# Fitting a minibinder to an SMI1/KNR4 family protein

The surface this binder covers is a patchwork of strands and loops, with aromatic and other nonpolar side chains set among charged ones. It belongs to an SMI1/KNR4 family protein from Eubacteriales, and the 87-residue minibinder meets it mainly with four strands.

Target sequence: MENAWKYKIDLKDPQAFAKVETLREIRIPKELRQFIEEHNAATPSNYHFMVGSTERVFGAVLSYDESETEADRVYPALDAIKNKKLIPFAIDPFGNYICYALDKNEVVFWDHETEDVTSTGKNLKQFIENLY

Starting binder: GMTVEELREALIKILDDAIKETKSDAQYDEGQLGDGLFFNLFRTLPDGEERKLATIGVQGDKVTARAKPEKKTLELVNKIVERIKAL

Predicted complex (target, then binder):
């Protein structure tokens, strides 16, 4: 069953991705960029996923608009996450981040209290399709 | 400690009371993750579109709240968080 996405806020800044790419000295993969453009700030109706044996929640896509005031922005996550090869794109209800790991082309979970990074074992498409 | 159901009931009372006391038009959805609970606070616009106001998560002894920077929303959320911490 396909996700229903709520609370989307269209990206207003045409340079939103370029700013993050410059800050991180990385290139955001096309698949991830398209996903964020499509769902910026949005919350899925199916929001559970597994990281190993632990169940987690997809709270919302982070807004890539630097001046965003109506949703959680990506910029605090960029400040918190020291590994520049992790591209944060979502937040859970408890302040943890969901990131794209460039080196492995997979989705990983970043714990804000421990800074541990744990793989979901899934690429972006698989990860989104398996939200339940 | 409280069971998840006892915690849920206490949180719902806190949310309902705070919404009434601040005269907010906020509504909320609830969700659960194991022994943790979370609430999406939102407003329904005249055309039926829902606009997110805040997310409040409670897991163990910790409360996490993220709210849009609107005075009335912050007043509501701050009241809720203070009462959750007092449980």
């Amino acid at each position: 069953m396909e996700n229903a996405w709520k609370y989307k806020i269209d990206l207003k800044d045409p340079q939103a991705f370029a700013k993050v790419e410059t800050l991180r000295e990385i290139r955001i993969p096309k698949e991830l960029r398209q996903f964020i453009e499509e769902h910026n700030a949005a919350t899925p109706s199916n929001y559970h996923f597994m990281v190993g044996s632990t169940e987690r929640v997809f709270g919302a896509v982070l807004s890539y608009d630097e001046s965003e005031t109506e949703a959680d922005r990506v910029y605090p996550a960029l400040d918190a996450i020291k590994n520049k090869k992790l591209i944060p794109f979502a937040i859970d209800p408890f302040g943890n981040y969901i990131c794209y790991a460039l080196d492995k082309n997979e989705v990983v979970f970043w714990d804000h209290e421990t800074e541990d990074v744990t793989s979901t074992g899934k690429n972006l498409k698989q990860f989104i399709e398996n939200l339940y | 400690g409280m069971t998840v159901e006892e915690l849920r009931e206490a949180l719902i009372k806190i949310l309902d009371d705070a919404i009434k006391e601040t005269k907010s038009d906020a509504q909320y959805d609830e969700g659960q993750l194991g022994d943790g609970l979370f609430f999406n606070l939102f407003r329904t616009l005249p055309d039926g579109e829902e606009r997110k106001l805040a997310t409040i998560g409670v897991q163990g002894d910790k409360v996490t709240a993220r709210a849009k920077p609107e005075k009335k929303t912050l007043e509501l959320v701050n009241k809720i968080v203070e009462r959750i911490k007092a449980l």

All structures and binding changes here come from a computational model, and none is measured. Each trial makes substitutions in the incumbent, the best binder so far.

## Trial 1: phenylalanine 38 to leucine, lysine 52 to phenylalanine

Phe38, on the binder's second strand, rests against the target's Tyr47, Val57, Pro93 and Phe94. Lys52, on the third, lies along the target's Tyr7 and hydrogen-bonds to Thr43. Together, the substitutions seem highly unfavorable to predicted binding. The model finds no reliable placement for the binder, and the blame cannot be divided between them.

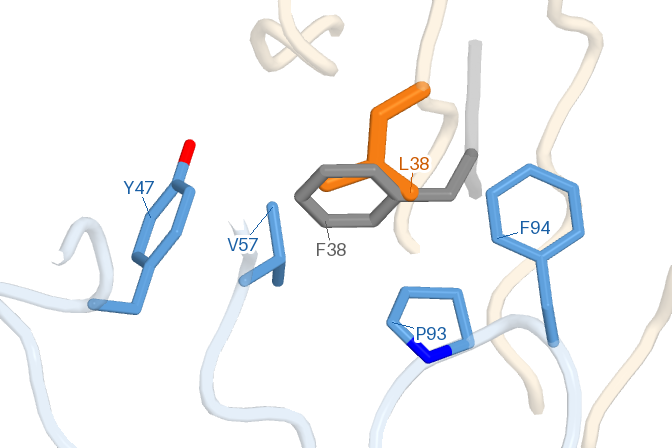
Phenylalanine 38 to leucine, with the old side chain gray, the new one orange, and the target's Tyr47, Val57, Pro93 and Phe94 blue. Dashes in these pictures mark polar contacts in a single prediction; a bond that most other predictions lack is treated as absent in the text.

## Trial 2: threonine 64 to phenylalanine

Thr64, on the fourth strand, touches the target's Phe94. Introducing phenylalanine impairs predicted binding. The ring keeps that contact and also reaches His112, but may be too bulky for the site.

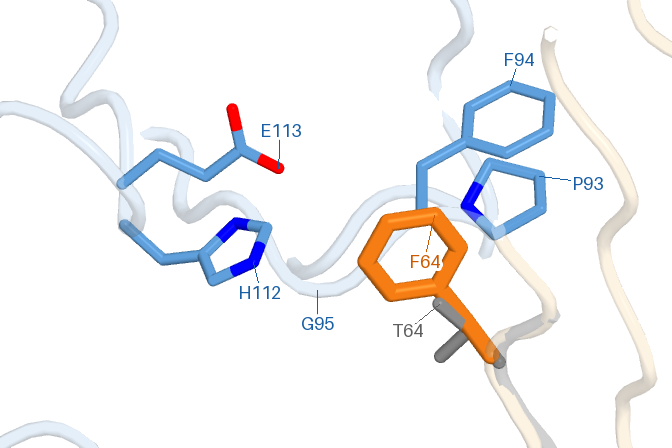
Threonine 64 to phenylalanine, near the target's Phe94 and His112.

## Trial 3: leucine 37 to valine

Leu37, on the second strand, only grazes the target's Phe94. Carrying valine, the binder is expected to attach more firmly, and this design becomes the incumbent. Valine is just as peripheral, so contacts do not explain the gain. Its preference for strands may help.

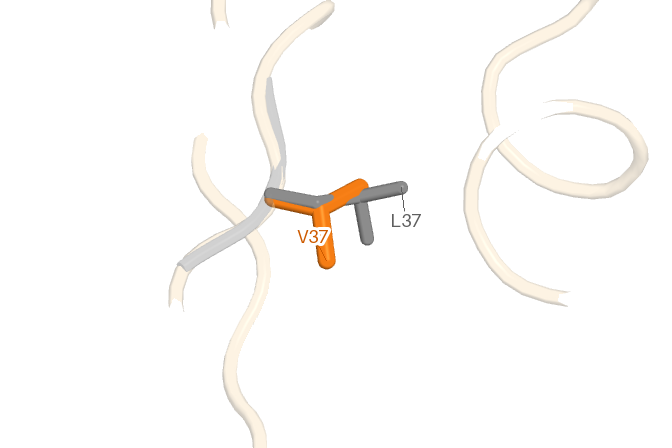
Leucine 37 to valine, with no target residue close enough to show.

## Trial 4: phenylalanine 42 to leucine

Phe42, on the second strand, leans on the target's Tyr7. Leucine here appears strongly unfavorable to modelled binding. It still touches Tyr7, though its short, forked side chain may cover the ring less well.

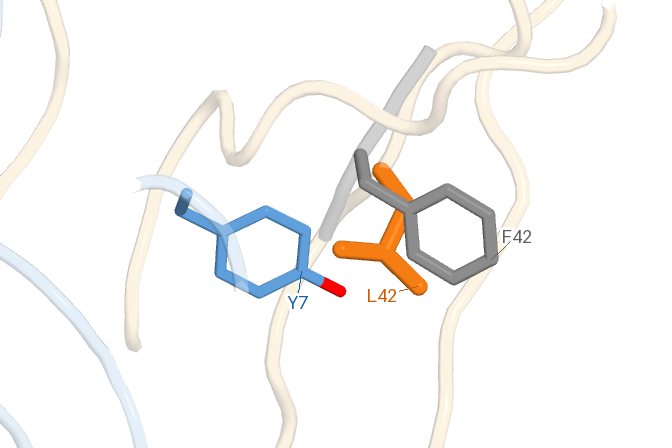
Phenylalanine 42 to leucine, beside the target's Tyr7.

## Trial 5: phenylalanine 42 to isoleucine, threonine 64 to tyrosine

These positions meet the target's Tyr7 and Phe94, respectively. The pair impairs predicted binding. Ile42 still touches Tyr7, while Tyr64 keeps Phe94, reaches His112 and hydrogen-bonds to Glu113. The binder's Arg66 also gains a hydrogen bond to the target's Pro93 backbone. Either substitution could be costly, given the earlier trials at both positions.

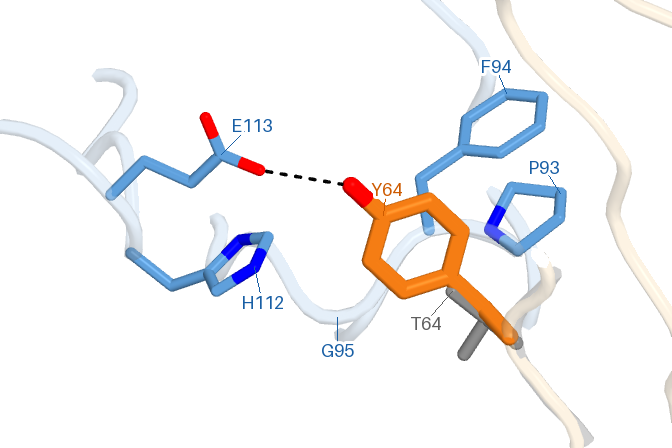
Threonine 64 to tyrosine, near the target's Phe94, His112 and Glu113.

## Trial 6: arginine 66 to valine

Arg66, on the fourth strand, touches the target's Ile91, forms a salt bridge with Asp72 and hydrogen-bonds to the Asp92 backbone. With valine, the binder is predicted to hold far less firmly. Only a simple contact with Asp72 remains, presumably because valine has neither the reach nor the polar tip.

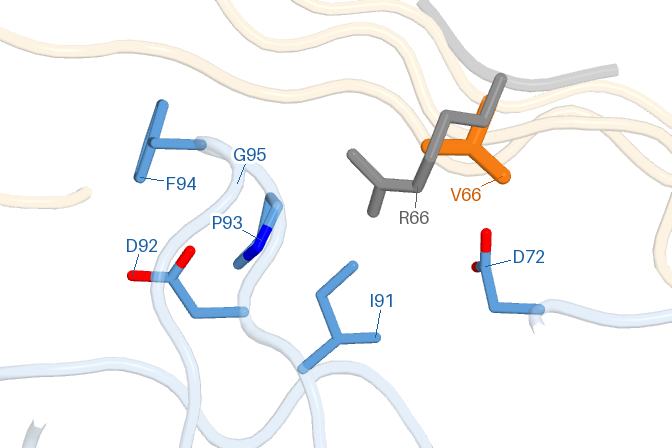
Arginine 66 to valine, near the target's Asp72, Ile91 and Asp92.

## Trial 7: asparagine 40 to aspartate, phenylalanine 42 to methionine

On the second strand, Asn40 brushes the target's Thr43 and Phe42 meets Tyr7. The pair seems inconsequential for predicted binding, so the incumbent stays. Asp40 remains marginal, and Met42 keeps the Tyr7 contact. Flexible methionine may substitute for a ring, although the two changes could also offset each other.

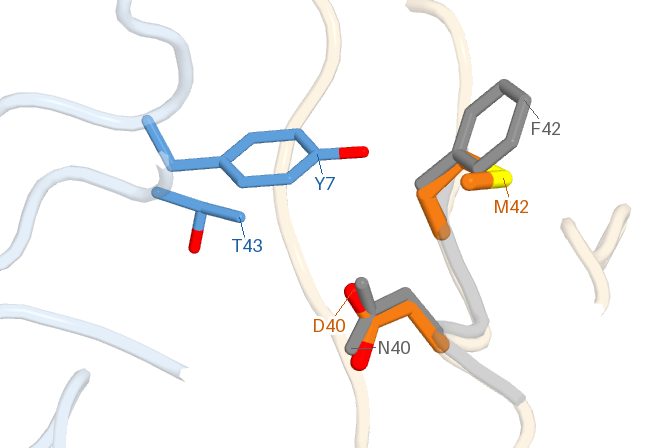
Asparagine 40 to aspartate and phenylalanine 42 to methionine, with the target's Tyr7 and Thr43.

## Trial 8: aspartate 29 to glutamate

Asp29, on the first strand, forms a salt bridge with the target's Lys6 in the starting model but hardly reaches it in the incumbent. Glutamate improves predicted binding and is carried forward. It makes that salt bridge and hydrogen-bonds to Tyr7, probably because its extra carbon brings the same charge within range.

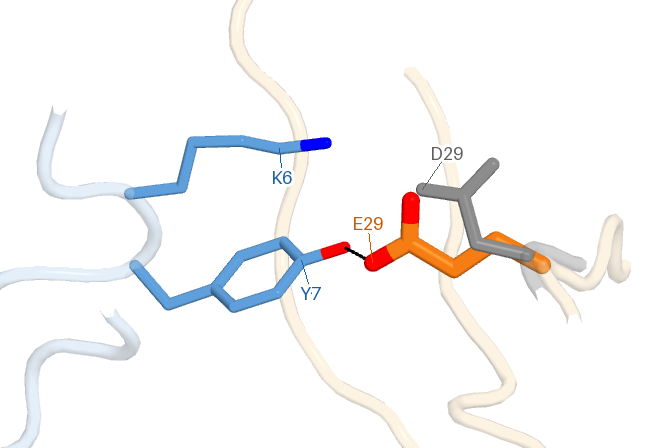
Aspartate 29 to glutamate, with the target's Lys6 and Tyr7.

## Trial 9: glycine 31 to tyrosine

Gly31, on the first strand, makes glancing contact with the target's Tyr47. Carrying tyrosine, the binder is expected to attach much less firmly. The ring meets Tyr47 and Pro93, and the binder's Lys52 and Thr64 gain hydrogen bonds to the target's backbone. However, Phe38 loses the target's Tyr47 and Val57, and Leu33 loses Phe94. The newcomer apparently crowds out existing packing.

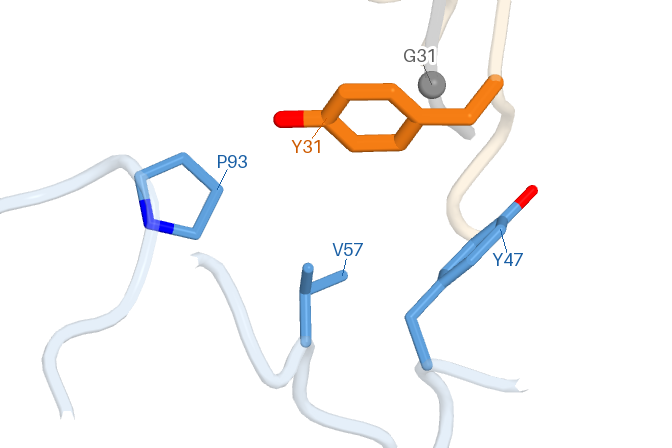
Glycine 31 to tyrosine, among the target's Tyr47, Val57 and Pro93.

## Trial 10: lysine 52 to glutamine

Lys52 lies against the target's Tyr7 and hydrogen-bonds to Thr43. Glutamine looks very unfavorable to computed binding. It keeps the Tyr7 contact but drops the Thr43 bond. The binder's Glu29 and Arg66 also lose their hydrogen bonds to the target's Tyr7 and Asp92. Lysine's length and charge may help seat the wider interface.

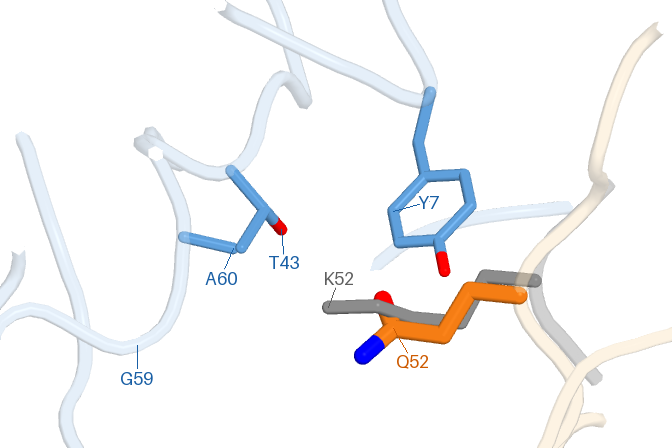
Lysine 52 to glutamine, near the target's Tyr7 and Thr43.

## Trial 11: phenylalanine 38 to leucine

Phe38 spans the target's Tyr47, Val57, Pro93 and Phe94. On its own, leucine severely impairs predicted binding. It retains only Pro93, and surrounding contacts shift: some form, but the binder's Leu33 leaves the target's Glu55 and Arg56, and Lys62 stops packing against Glu113. Leucine is probably too small to bridge this patch.

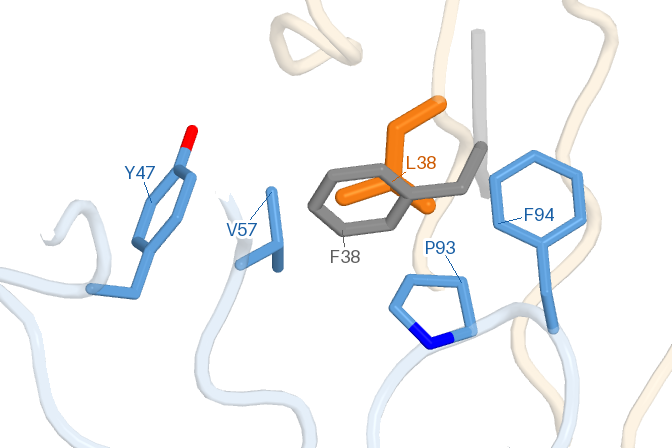
Phenylalanine 38 to leucine, facing the target's Tyr47, Val57, Pro93 and Phe94.

## Trial 12: leucine 33 to phenylalanine, threonine 64 to phenylalanine

Leu33, on the first strand, contacts the target's Glu55, Arg56, Val57 and Phe94, while Thr64 also touches Phe94. With both rings, the binder is predicted to attach less firmly. Phe33 keeps only Val57 and Phe94, and Phe64 spreads over Pro93, Phe94 and Gly95. The binder's Gly34 gains a backbone hydrogen bond to Glu55, but Phe38 loses the target's Phe94. Crowding is plausible, though Phe64 is unfavorable alone, leaving Phe33's share uncertain.

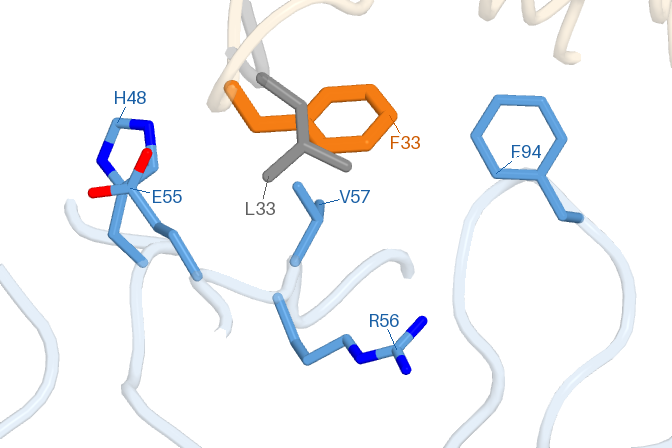
Leucine 33 to phenylalanine, near the target's Glu55, Arg56, Val57 and Phe94.

## Trial 13: arginine 66 to lysine

Arg66 engages the target's Asp72, Ile91 and Asp92. Lysine seems sharply unfavorable to predicted binding. Like valine, it touches only Asp72, without a salt bridge. Positive charge alone appears insufficient, suggesting that arginine's longer reach and broad guanidinium group matter.

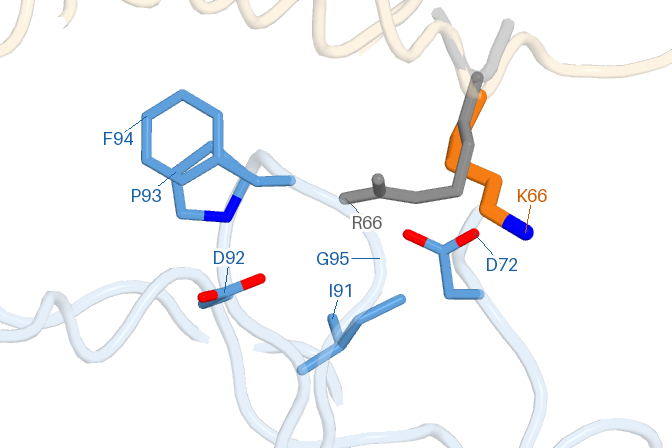
Arginine 66 to lysine, near the target's Asp72, Ile91 and Asp92.

## Trial 14: phenylalanine 38 to isoleucine, lysine 52 to alanine

Phe38 covers the patch around the target's Val57 and Pro93, and Lys52 meets Tyr7 and Thr43. Introducing both substitutions greatly impairs predicted binding. No trustworthy arrangement of the complex emerges. Each shrinks a side chain already shown to be sensitive, so either could be responsible.

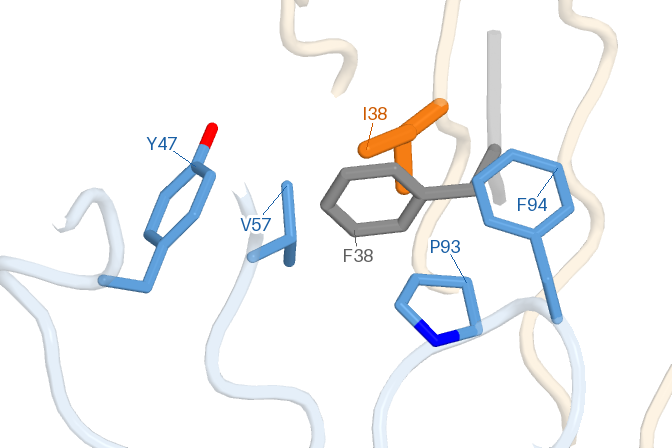
Phenylalanine 38 to isoleucine, with the target's Tyr47, Val57, Pro93 and Phe94.

## Trial 15: phenylalanine 38 to tryptophan

The incumbent's Phe38 sits against the target's Tyr47, Val57, Pro93 and Phe94. Carrying tryptophan, the binder is expected to hold less firmly. All those partners remain, so contacts alone do not explain the drop. The larger ring system may fit less comfortably.

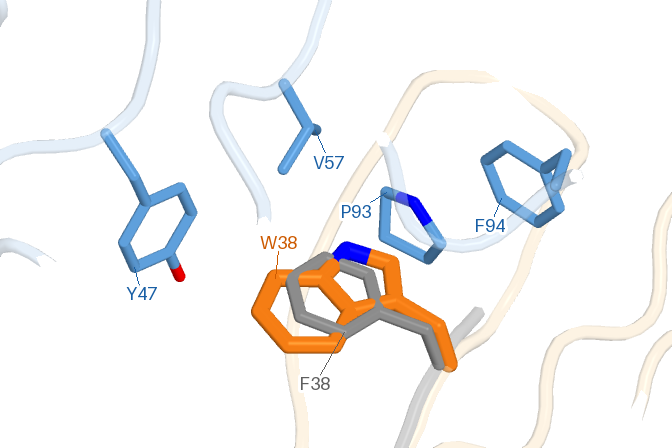
Phenylalanine 38 to tryptophan, against the target's Tyr47, Val57, Pro93 and Phe94.

## Trial 16: leucine 33 to valine, lysine 68 to glutamine

Leu33 touches the target's Glu55, Arg56, Val57 and Phe94, and Lys68, in a binder loop, forms a salt bridge with Glu70. The pair appears favorable to predicted binding, and both join the incumbent. Val33 keeps leucine's partners and adds His48. Gln68 still touches Glu70, while the binder's Arg51 takes over the salt bridge. A closer fit at 33 or the new charge pairing could help, but neither substitution is tested alone.

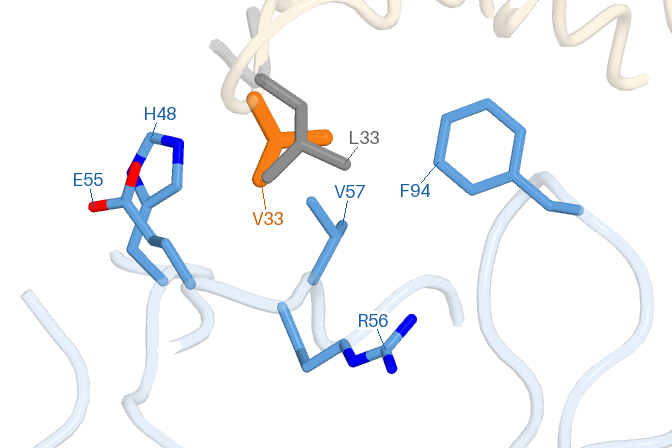
Leucine 33 to valine, with the target's His48, Glu55, Arg56, Val57 and Phe94.

## Trial 17: phenylalanine 42 to tyrosine

Phe42 rests on the target's Tyr7. Introducing tyrosine has essentially no effect on predicted binding, and the incumbent stays. The ring keeps the contact, and its hydroxyl seems to add nothing.

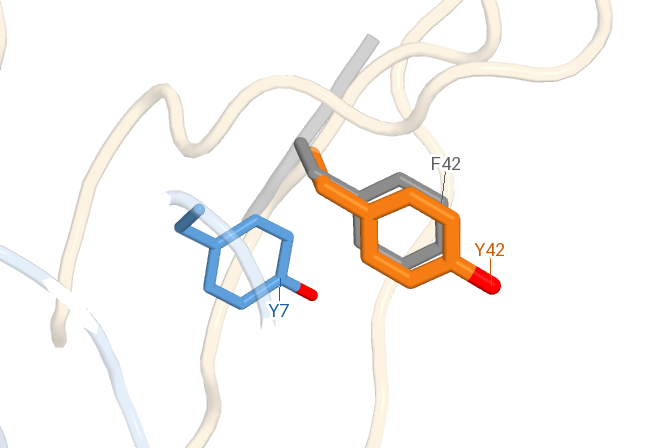
Phenylalanine 42 to tyrosine, beside the target's Tyr7.

## The final design

The best design comes from trial 16 and combines leucine 37 to valine, aspartate 29 to glutamate, leucine 33 to valine and lysine 68 to glutamine. It is predicted to bind far better than the starting design, with a confidently modelled interface.

Final binder: GMTVEELREALIKILDDAIKETKSDAQYEEGQVGDGVFFNLFRTLPDGEERKLATIGVQGDKVTARAQPEKKTLELVNKIVERIKAL

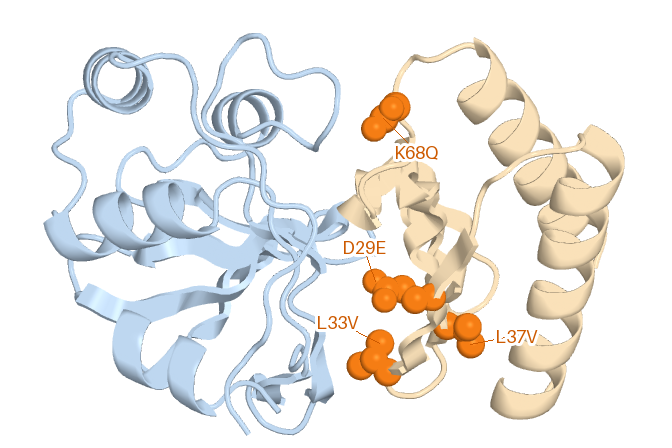
The final complex, with the target pale blue, the binder pale orange and the substituted side chains as orange spheres.

## What this target wants

The predictions favor phenylalanine at binder position 38, over the target's Tyr47, Val57 and Pro93, ahead of both smaller leucine and larger tryptophan. They favor arginine at 66 for the target's Asp72 and Asp92 backbone, where even lysine falls far short.

Around the target's Lys6, Tyr7 and Thr43, they prefer glutamate at 29, lysine at 52, and phenylalanine or tyrosine at 42. Methionine may also serve at 42, but leucine fares poorly. Valine is favored at 37, as is the combination of valine at 33 and glutamine at 68.

The changes to avoid, by these predictions, are shrinking the side chains at 38, 52 and 66 and adding aromatic bulk at 31 or 64, where new contacts come with weaker modelled binding.